The binder covers a patch of strands, loops and a short helical turn on a cyclophilin TM1367-like domain-containing protein from Halobacteria. Two tryptophans, a tyrosine and an arginine lie on this surface, beside a loop rich in proline and small residues.

Target sequence: MSEADFVVTVDGTDIEATWVDESPETRSAIAEALPVEGEATRWGDELYFRIPVDTPAEANARAEVEPGTVAYWPQGNALCLFWGPTPASTGSEPRAASPVNVVARLDDIAPLSGLPDGGGATVRIVDC

The binder is an antibody Fv, which starts as: VH: QVQLQESGPGLVKPSETLSLTCTVSGFIINDYLYHWVRQAPGKGLEWLGVINVIGFKLYNTPFTSRLTISVDTSKNQFSLKLSSVTAADTAVYYCARGEILDFDHWGQGTLVTVSS VL: EIVLTQSPDFQSVTPKEKVTITCRASQSVSEFLHWYQQKPDQSPKLLIKHATELQSGIPSRFSGSGSGTDFTLTINSLEAEDAATYYCQQAFFIPSTFGQGTKLEIK

A model of the two together, with the target as the first chain:
């Protein structure tokens, strides 16, 4: 049985996710905004889409993140899913174009690793 | 002083491959993103794709089957190949640099004509 | 694909006049809107990034405003050297796209 905090659906494939405490104000704002849904844009091994959340960069905001990171990008008012390198990366690390507020981790990135190169995806996030 | 310069043949036959090189001088190529943008005569600008110093690339969707962008950091160069060209590919081709998609430096552009 | 619609397509203007060019995006691009100037037979030149950030070396008579879907480039007190085609570019969505251009000519 799932102990996930929420589910991320990418083109109909469900991925479980767990909140983290790096960005408590942003995490709360996102939790209140759920469910959220959008047509996400692909930027390397990242998908992002606008959400109705407007919070500033928090004290722990950072550009380099780990595979499986769910983060909020203040500059774009967007939720981001990272699973590998982006055009901003200098090596194999996931890297945002500017600092992001990390809010959660995906339990399994395998479904994202299999996405075809290019094109976007429909992303939906709902409470468990 | 940062400079970008396109080079390559100005005439390409239909169905053949258009090949261009952008040579960068005045800085080390590995700090920015490098793009190709084209402009058909009398028309607007069209973004083609991007590459970074480690060779990670992303193409505008209509071009994914025909376009290859590559980087040679030892020569401070990046390149474009566009296969199976038609008259619709006649354009001025620019290389450009940006932090992301903010093209703060452009080459002078090179006209490529696709004609029999 | 995000369509950017500029207005006007063309404008004949008198030196020292204030000129306003608009760019409307088909969806919100937040503040990821850039402006370029292209003179005949030259490459584009970045004027303004992120809607309002005037680039180094660009005269202060140029300014940008807007967010979301509606953006404006303003030239306060036009000079003869400003005769050019002006393009907006959205840099939020991939692929990045440009407006159709606005050509300014001097009367």

Binder residues carry the label VH or VL and are numbered sequentially along each chain; unlabelled residues belong to the target. Every structure and change in binding described here is computed rather than measured. Each step is compared with the baseline, the best design so far.

VL Phe92 rests against Tyr48, Arg50, Trp73 and Gly76, and its backbone hydrogen-bonds to Tyr48. Does VL F92H weaken or strengthen the binder's grip?

It is predicted to weaken it greatly. The variant has no reliable modelled pose, so its contacts are unknown. Histidine may be too polar for this largely aromatic patch.

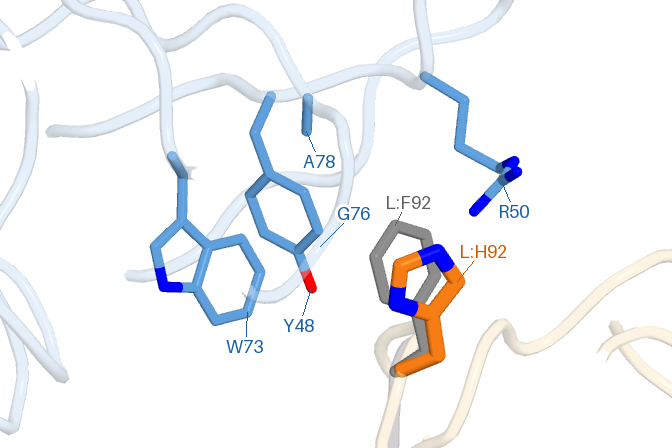
VL F92H is laid onto the baseline pose near Tyr48, Arg50 and Trp73, with the old side chain gray, the new one orange and target residues blue. Only one of the repeated predictions is pictured each time, with dashes for its possible hydrogen bonds; the text counts only contacts that most of the models share.

VH Leu58 touches Trp43, while VL Ile94 touches Thr41 and Trp43. Do VH L58I and VL I94L together leave the target bound more firmly than the baseline does?

No, far less firmly, by prediction, and the complex cannot be modelled with confidence. Both replacements only move a branch, which suggests that shape matters around Trp43, but this step cannot separate their effects.

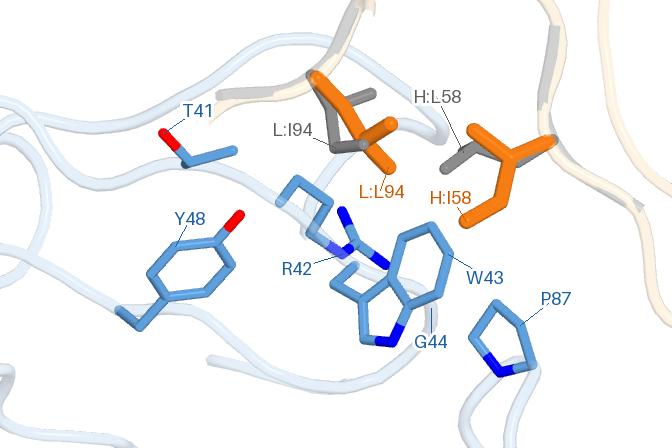
VH L58I and VL I94L are overlaid on the baseline pose beside Thr41 and Trp43.

VL I94Y puts an aromatic ring in place of the isoleucine that meets Thr41 and Trp43. What is the effect on complex formation?

Complex formation is predicted to be strongly disfavoured. No dependable pose emerges, though tyrosine is plausibly too bulky for the space beside Trp43.

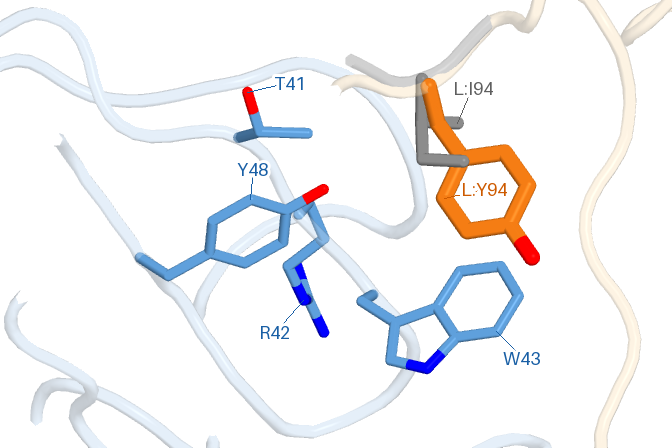
VL I94Y is placed on the baseline pose near Thr41, Trp43 and Tyr48.

VL Phe32 lies against Trp73, Gln75 and Gly76. Does VL F32S loosen or tighten the hold on the target?

The computed hold is much looser, and the binder's placement is uncertain. A small, polar serine probably cannot cover the surface that the phenyl ring does.

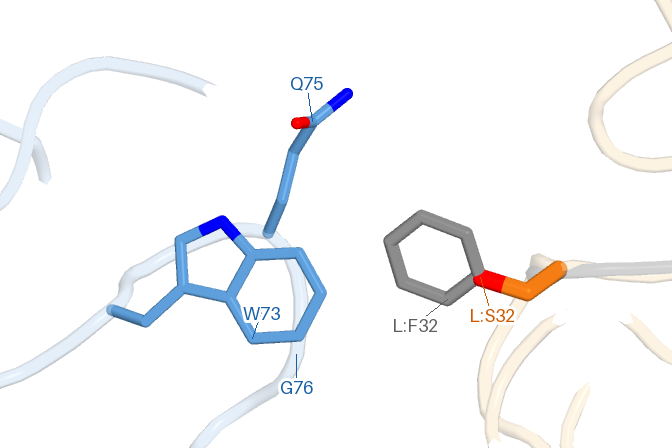
VL F32S is laid onto the baseline pose by Trp73, Gln75 and Gly76.

VL I94D brings a negative charge to the site where isoleucine contacts Thr41 and Trp43. Is the target bound more firmly?

No, it is expected to be bound far less firmly. There is no trustworthy structure to inspect, but a carboxylate is costly to strip of water and would be a poor substitute for hydrocarbon against tryptophan.

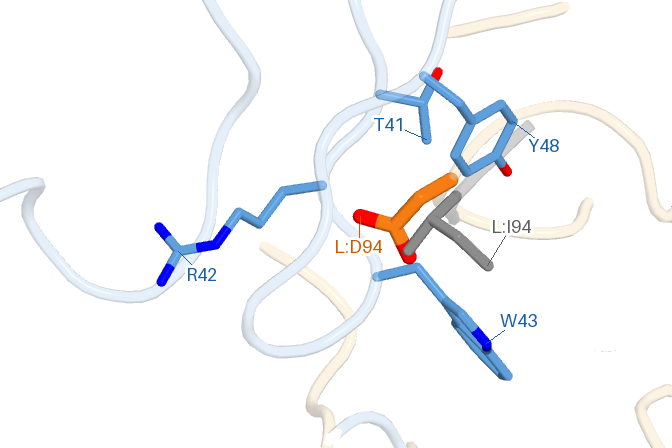
VL I94D is overlaid on the baseline pose near Thr41, Arg42 and Trp43.

VH L58Q exchanges the leucine resting on Trp43 for a side chain tipped with an amide. How does complex formation respond?

It is predicted to be favoured, and VH L58Q enters the baseline. VH Gln58 still lies on Trp43 and adds hydrogen bonds to the backbone of Arg42 and Gly44. Nearby, Trp43 gains contact with VH Val50 and loses it with VH Ile100. The likely advantage is that glutamine keeps the packing while pairing with backbone groups that leucine cannot bond to.

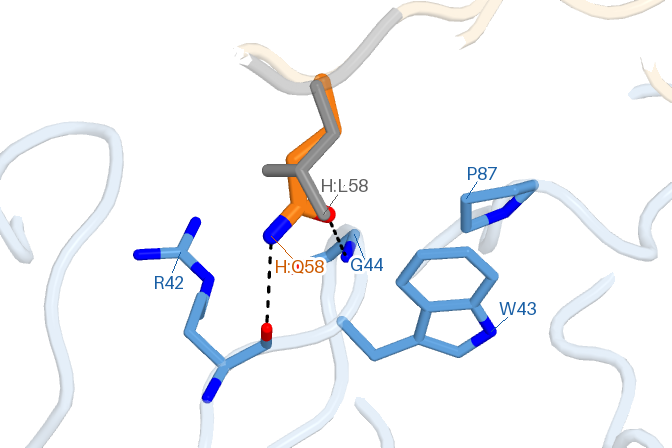
VH L58Q is shown with Arg42, Trp43 and Gly44.

VH Leu33 contacts both Trp43 and Pro87. Does VH L33G weaken or strengthen the grip?

It weakens the predicted grip sharply, leaving no convincing pose. Removing the side chain presumably opens a gap between these two target rings and may also loosen the first VH binding loop.

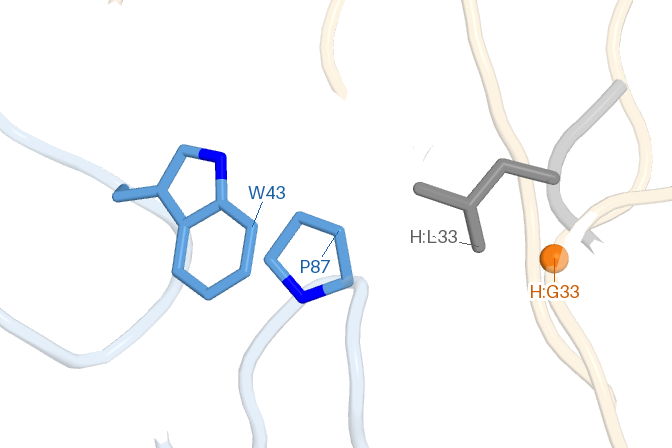
VH L33G is shown with Trp43 and Pro87.

VH Ile54 leans on Thr90 and Gly91. Does VH I54G leave the target held more firmly than the baseline does?

No, much less firmly in the calculation, which settles on no reliable arrangement. Lost packing need not be the cause: glycine also frees the backbone, and could unsettle the loop that carries VH Asn52 and VH Gln58.

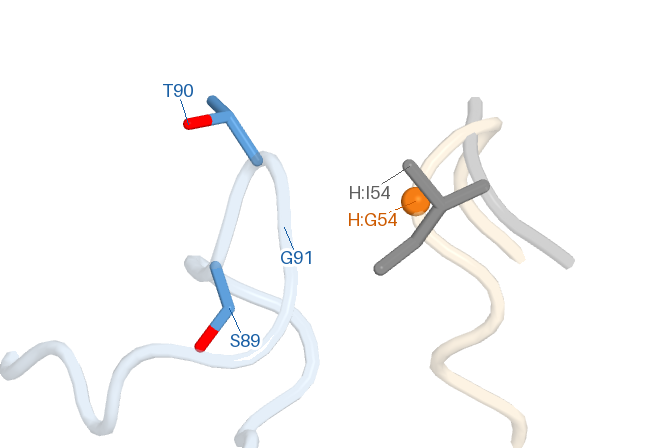
VH I54G is placed on the baseline pose beside Ser89, Thr90 and Gly91.

In the current baseline, VL Phe92 meets Tyr48, Trp73 and Gly76 and bonds to Tyr48 through its backbone, while VL Ile94 meets Thr41 and Trp43. What do VL F92P and VL I94T do to complex formation?

It is predicted to be heavily disfavoured, and new contacts cannot be assigned with confidence. Proline may distort the loop, and threonine offers less nonpolar surface than isoleucine. Either or both could be responsible.

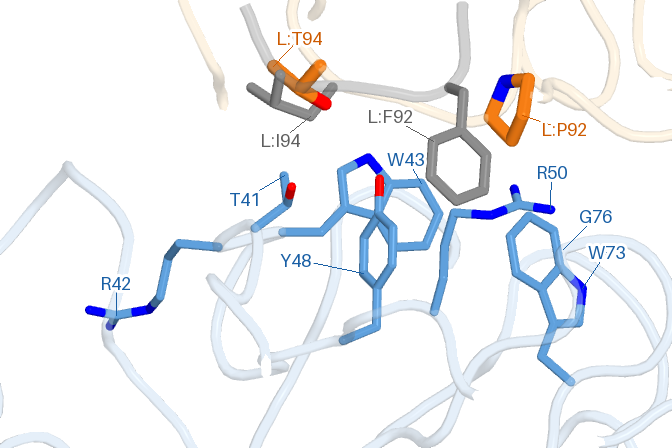
VL F92P and VL I94T are shown with Thr41, Trp43, Tyr48 and Trp73.

VL Ser30 hydrogen-bonds to Arg50. Does VL S30N loosen or tighten the binder's hold?

It is predicted to tighten it greatly, so VL S30N joins VH L58Q in the baseline. VL Asn30 keeps the bond to Arg50, adds others to Asn77 and the backbone of Gln75 and Gly76, and nestles against Gly76. Its amide, both donor and acceptor, seems to span polar groups beyond the reach of serine's short hydroxyl.

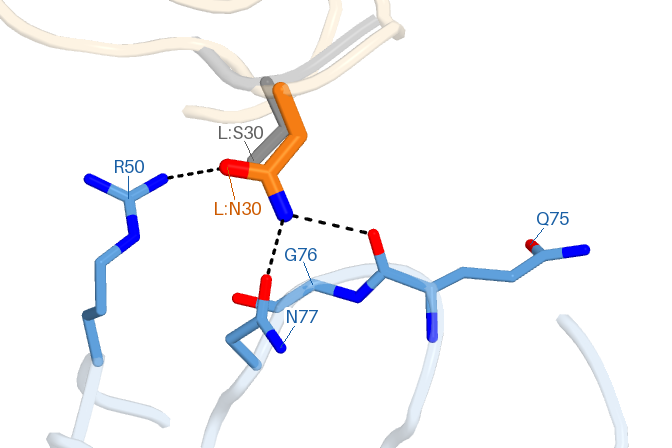
VL S30N is shown with Arg50, Gln75, Gly76 and Asn77.

VH Gln58 lies on Trp43 and bonds to the backbone of Arg42 and Gly44. Does VH Q58Y leave the target bound more firmly?

No, less firmly, according to the prediction. VH Tyr58 presses against Arg42 and Trp43 and keeps a bond to the Arg42 backbone, but the bond to Gly44 is gone. Extra packing apparently does not make up for an amide that engages the backbone on both sides of Trp43.

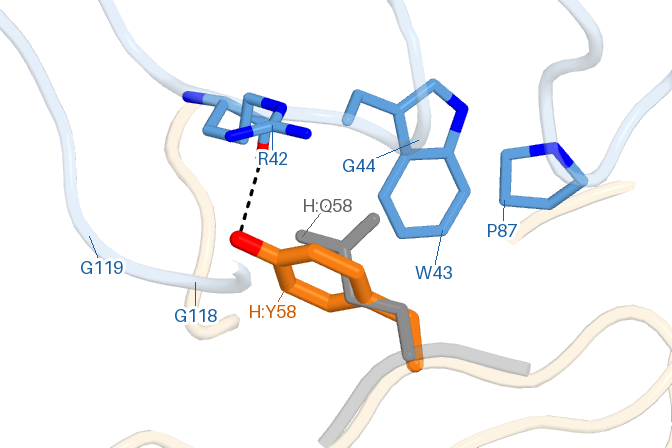
VH Q58Y is shown with Arg42, Trp43 and Gly44.

VL Asn30 bonds to Arg50, Gln75, Gly76 and Asn77, whereas VL Glu31 only grazes Gln75. How do VL N30E and VL E31Q affect complex formation?

It is predicted to be strongly disfavoured. VL Glu30 lies along Arg50 and forms a salt bridge with it, but the bonds to the other three residues vanish, and VL Gln31 makes no lasting contact. Losing that network probably outweighs the new charge pair, although neither replacement is tested alone.

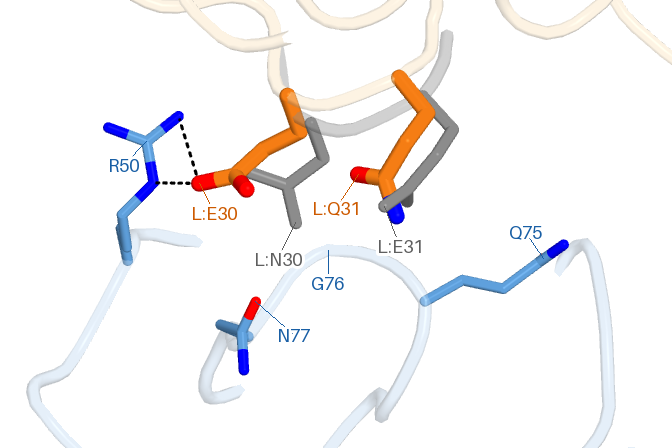
VL N30E and VL E31Q are shown with Arg50, Gln75, Gly76 and Asn77.

VL I94L, now on its own, reshapes the side chain that touches Thr41 and Trp43. Does it weaken or strengthen the grip?

The modelled grip is far weaker. VL Leu94 touches the same two residues, while VH Ile100 regains Trp43 and VL Asn30 stops packing against Gly76. These contacts do not readily explain so large a drop. The exact shape of isoleucine may matter, and this replacement could account for the loss seen when it accompanies VH L58I.

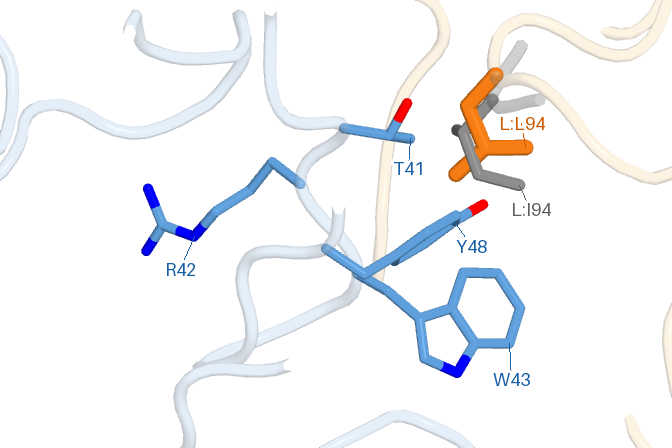
VL I94L is shown with Thr41, Trp43 and Tyr48.

The backbone of VL Ser28 bonds to Arg50, and VL Phe92 sits against Tyr48, Arg50, Trp73 and Gly76. Do VL S28Y and VL F92L leave the target bound more firmly?

No, about as firmly by prediction, so neither is kept. VL Tyr28 retains its backbone bond and adds packing against Arg50. VL Leu92 keeps the backbone bond to Tyr48 but rests only on Trp73 and Gly76, and some VH contacts shift as well. A gain may offset a loss, or a nonpolar leucine may simply suffice here.

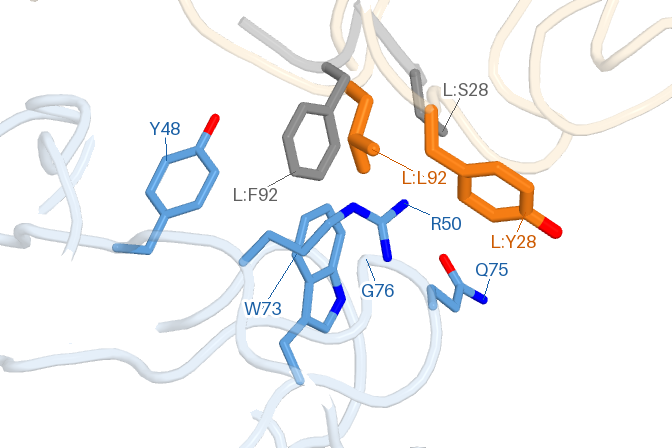
VL S28Y and VL F92L are shown with Tyr48, Arg50, Trp73 and Gly76.

VH Ile54 contacts Thr90 and Gly91, and VH Phe56 covers Gly44, Pro85, Thr86 and Pro87. What do VH I54S and VH F56L do to complex formation?

It is predicted to be favoured, and both replacements are kept. VH Ser54 only brushes Thr90 and Gly91, while VH Leu56 gives up Gly44 but stays on Pro85, Thr86 and Pro87. Elsewhere, VH Asn30 now meets Thr90 and VH Ile100 returns to Trp43. Smaller side chains may let neighbouring loops settle closer, though neither replacement can be credited alone. In this pairing, at least, VH position 54 does not need bulk.

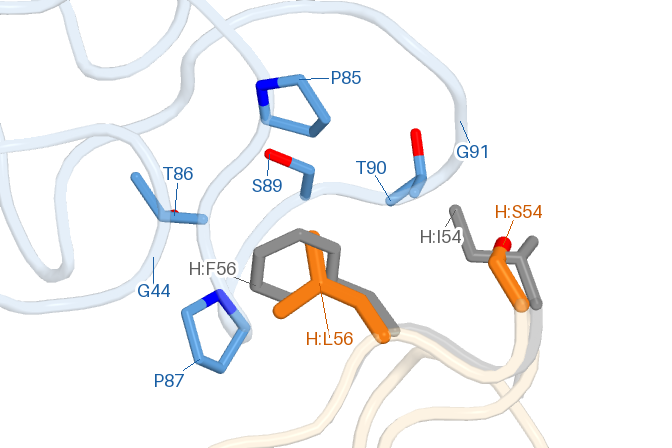
VH I54S and VH F56L are shown with Pro85, Thr86, Pro87, Thr90 and Gly91.

The best design overall carries VH I54S, VH F56L, VH L58Q and VL S30N. It is predicted to bind far better than the start, and its interface is modelled with confidence.

Final sequence: VH: QVQLQESGPGLVKPSETLSLTCTVSGFIINDYLYHWVRQAPGKGLEWLGVINVSGLKQYNTPFTSRLTISVDTSKNQFSLKLSSVTAADTAVYYCARGEILDFDHWGQGTLVTVSS VL: EIVLTQSPDFQSVTPKEKVTITCRASQSVNEFLHWYQQKPDQSPKLLIKHATELQSGIPSRFSGSGSGTDFTLTINSLEAEDAATYYCQQAFFIPSTFGQGTKLEIK

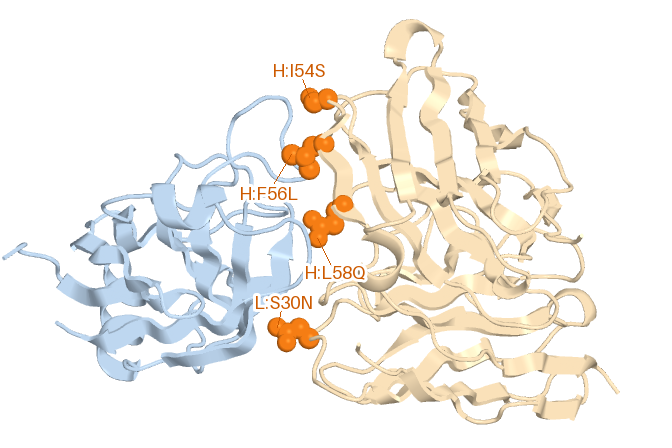
The whole final complex is shown with the target pale blue, the binder pale orange and the side chains that differ from the start as orange spheres.

Against this target, the predictions favour a closely fitted nonpolar centre flanked by amides. VH Leu33, VH Val50, VH Ile100 and VL Ile94 surround Trp43, while VL Phe32 and VL Phe92 cover the Trp73 patch. Glutamine at VH 58 and asparagine at VL 30 bond to the target's backbone, as does VH Asn52, which is never varied. Along the loop from Pro85 to Gly91, serine at VH 54 with leucine at VH 56 is preferred to the bulkier starting pair.

The predictions argue against glycine at VH 33 or VH 54, serine at VL 32, histidine at VL 92, and every replacement tried for VL Ile94, even leucine. They also favour keeping the amides at VH 58 and VL 30 over designs that trade their hydrogen bonds for a larger ring or a salt bridge.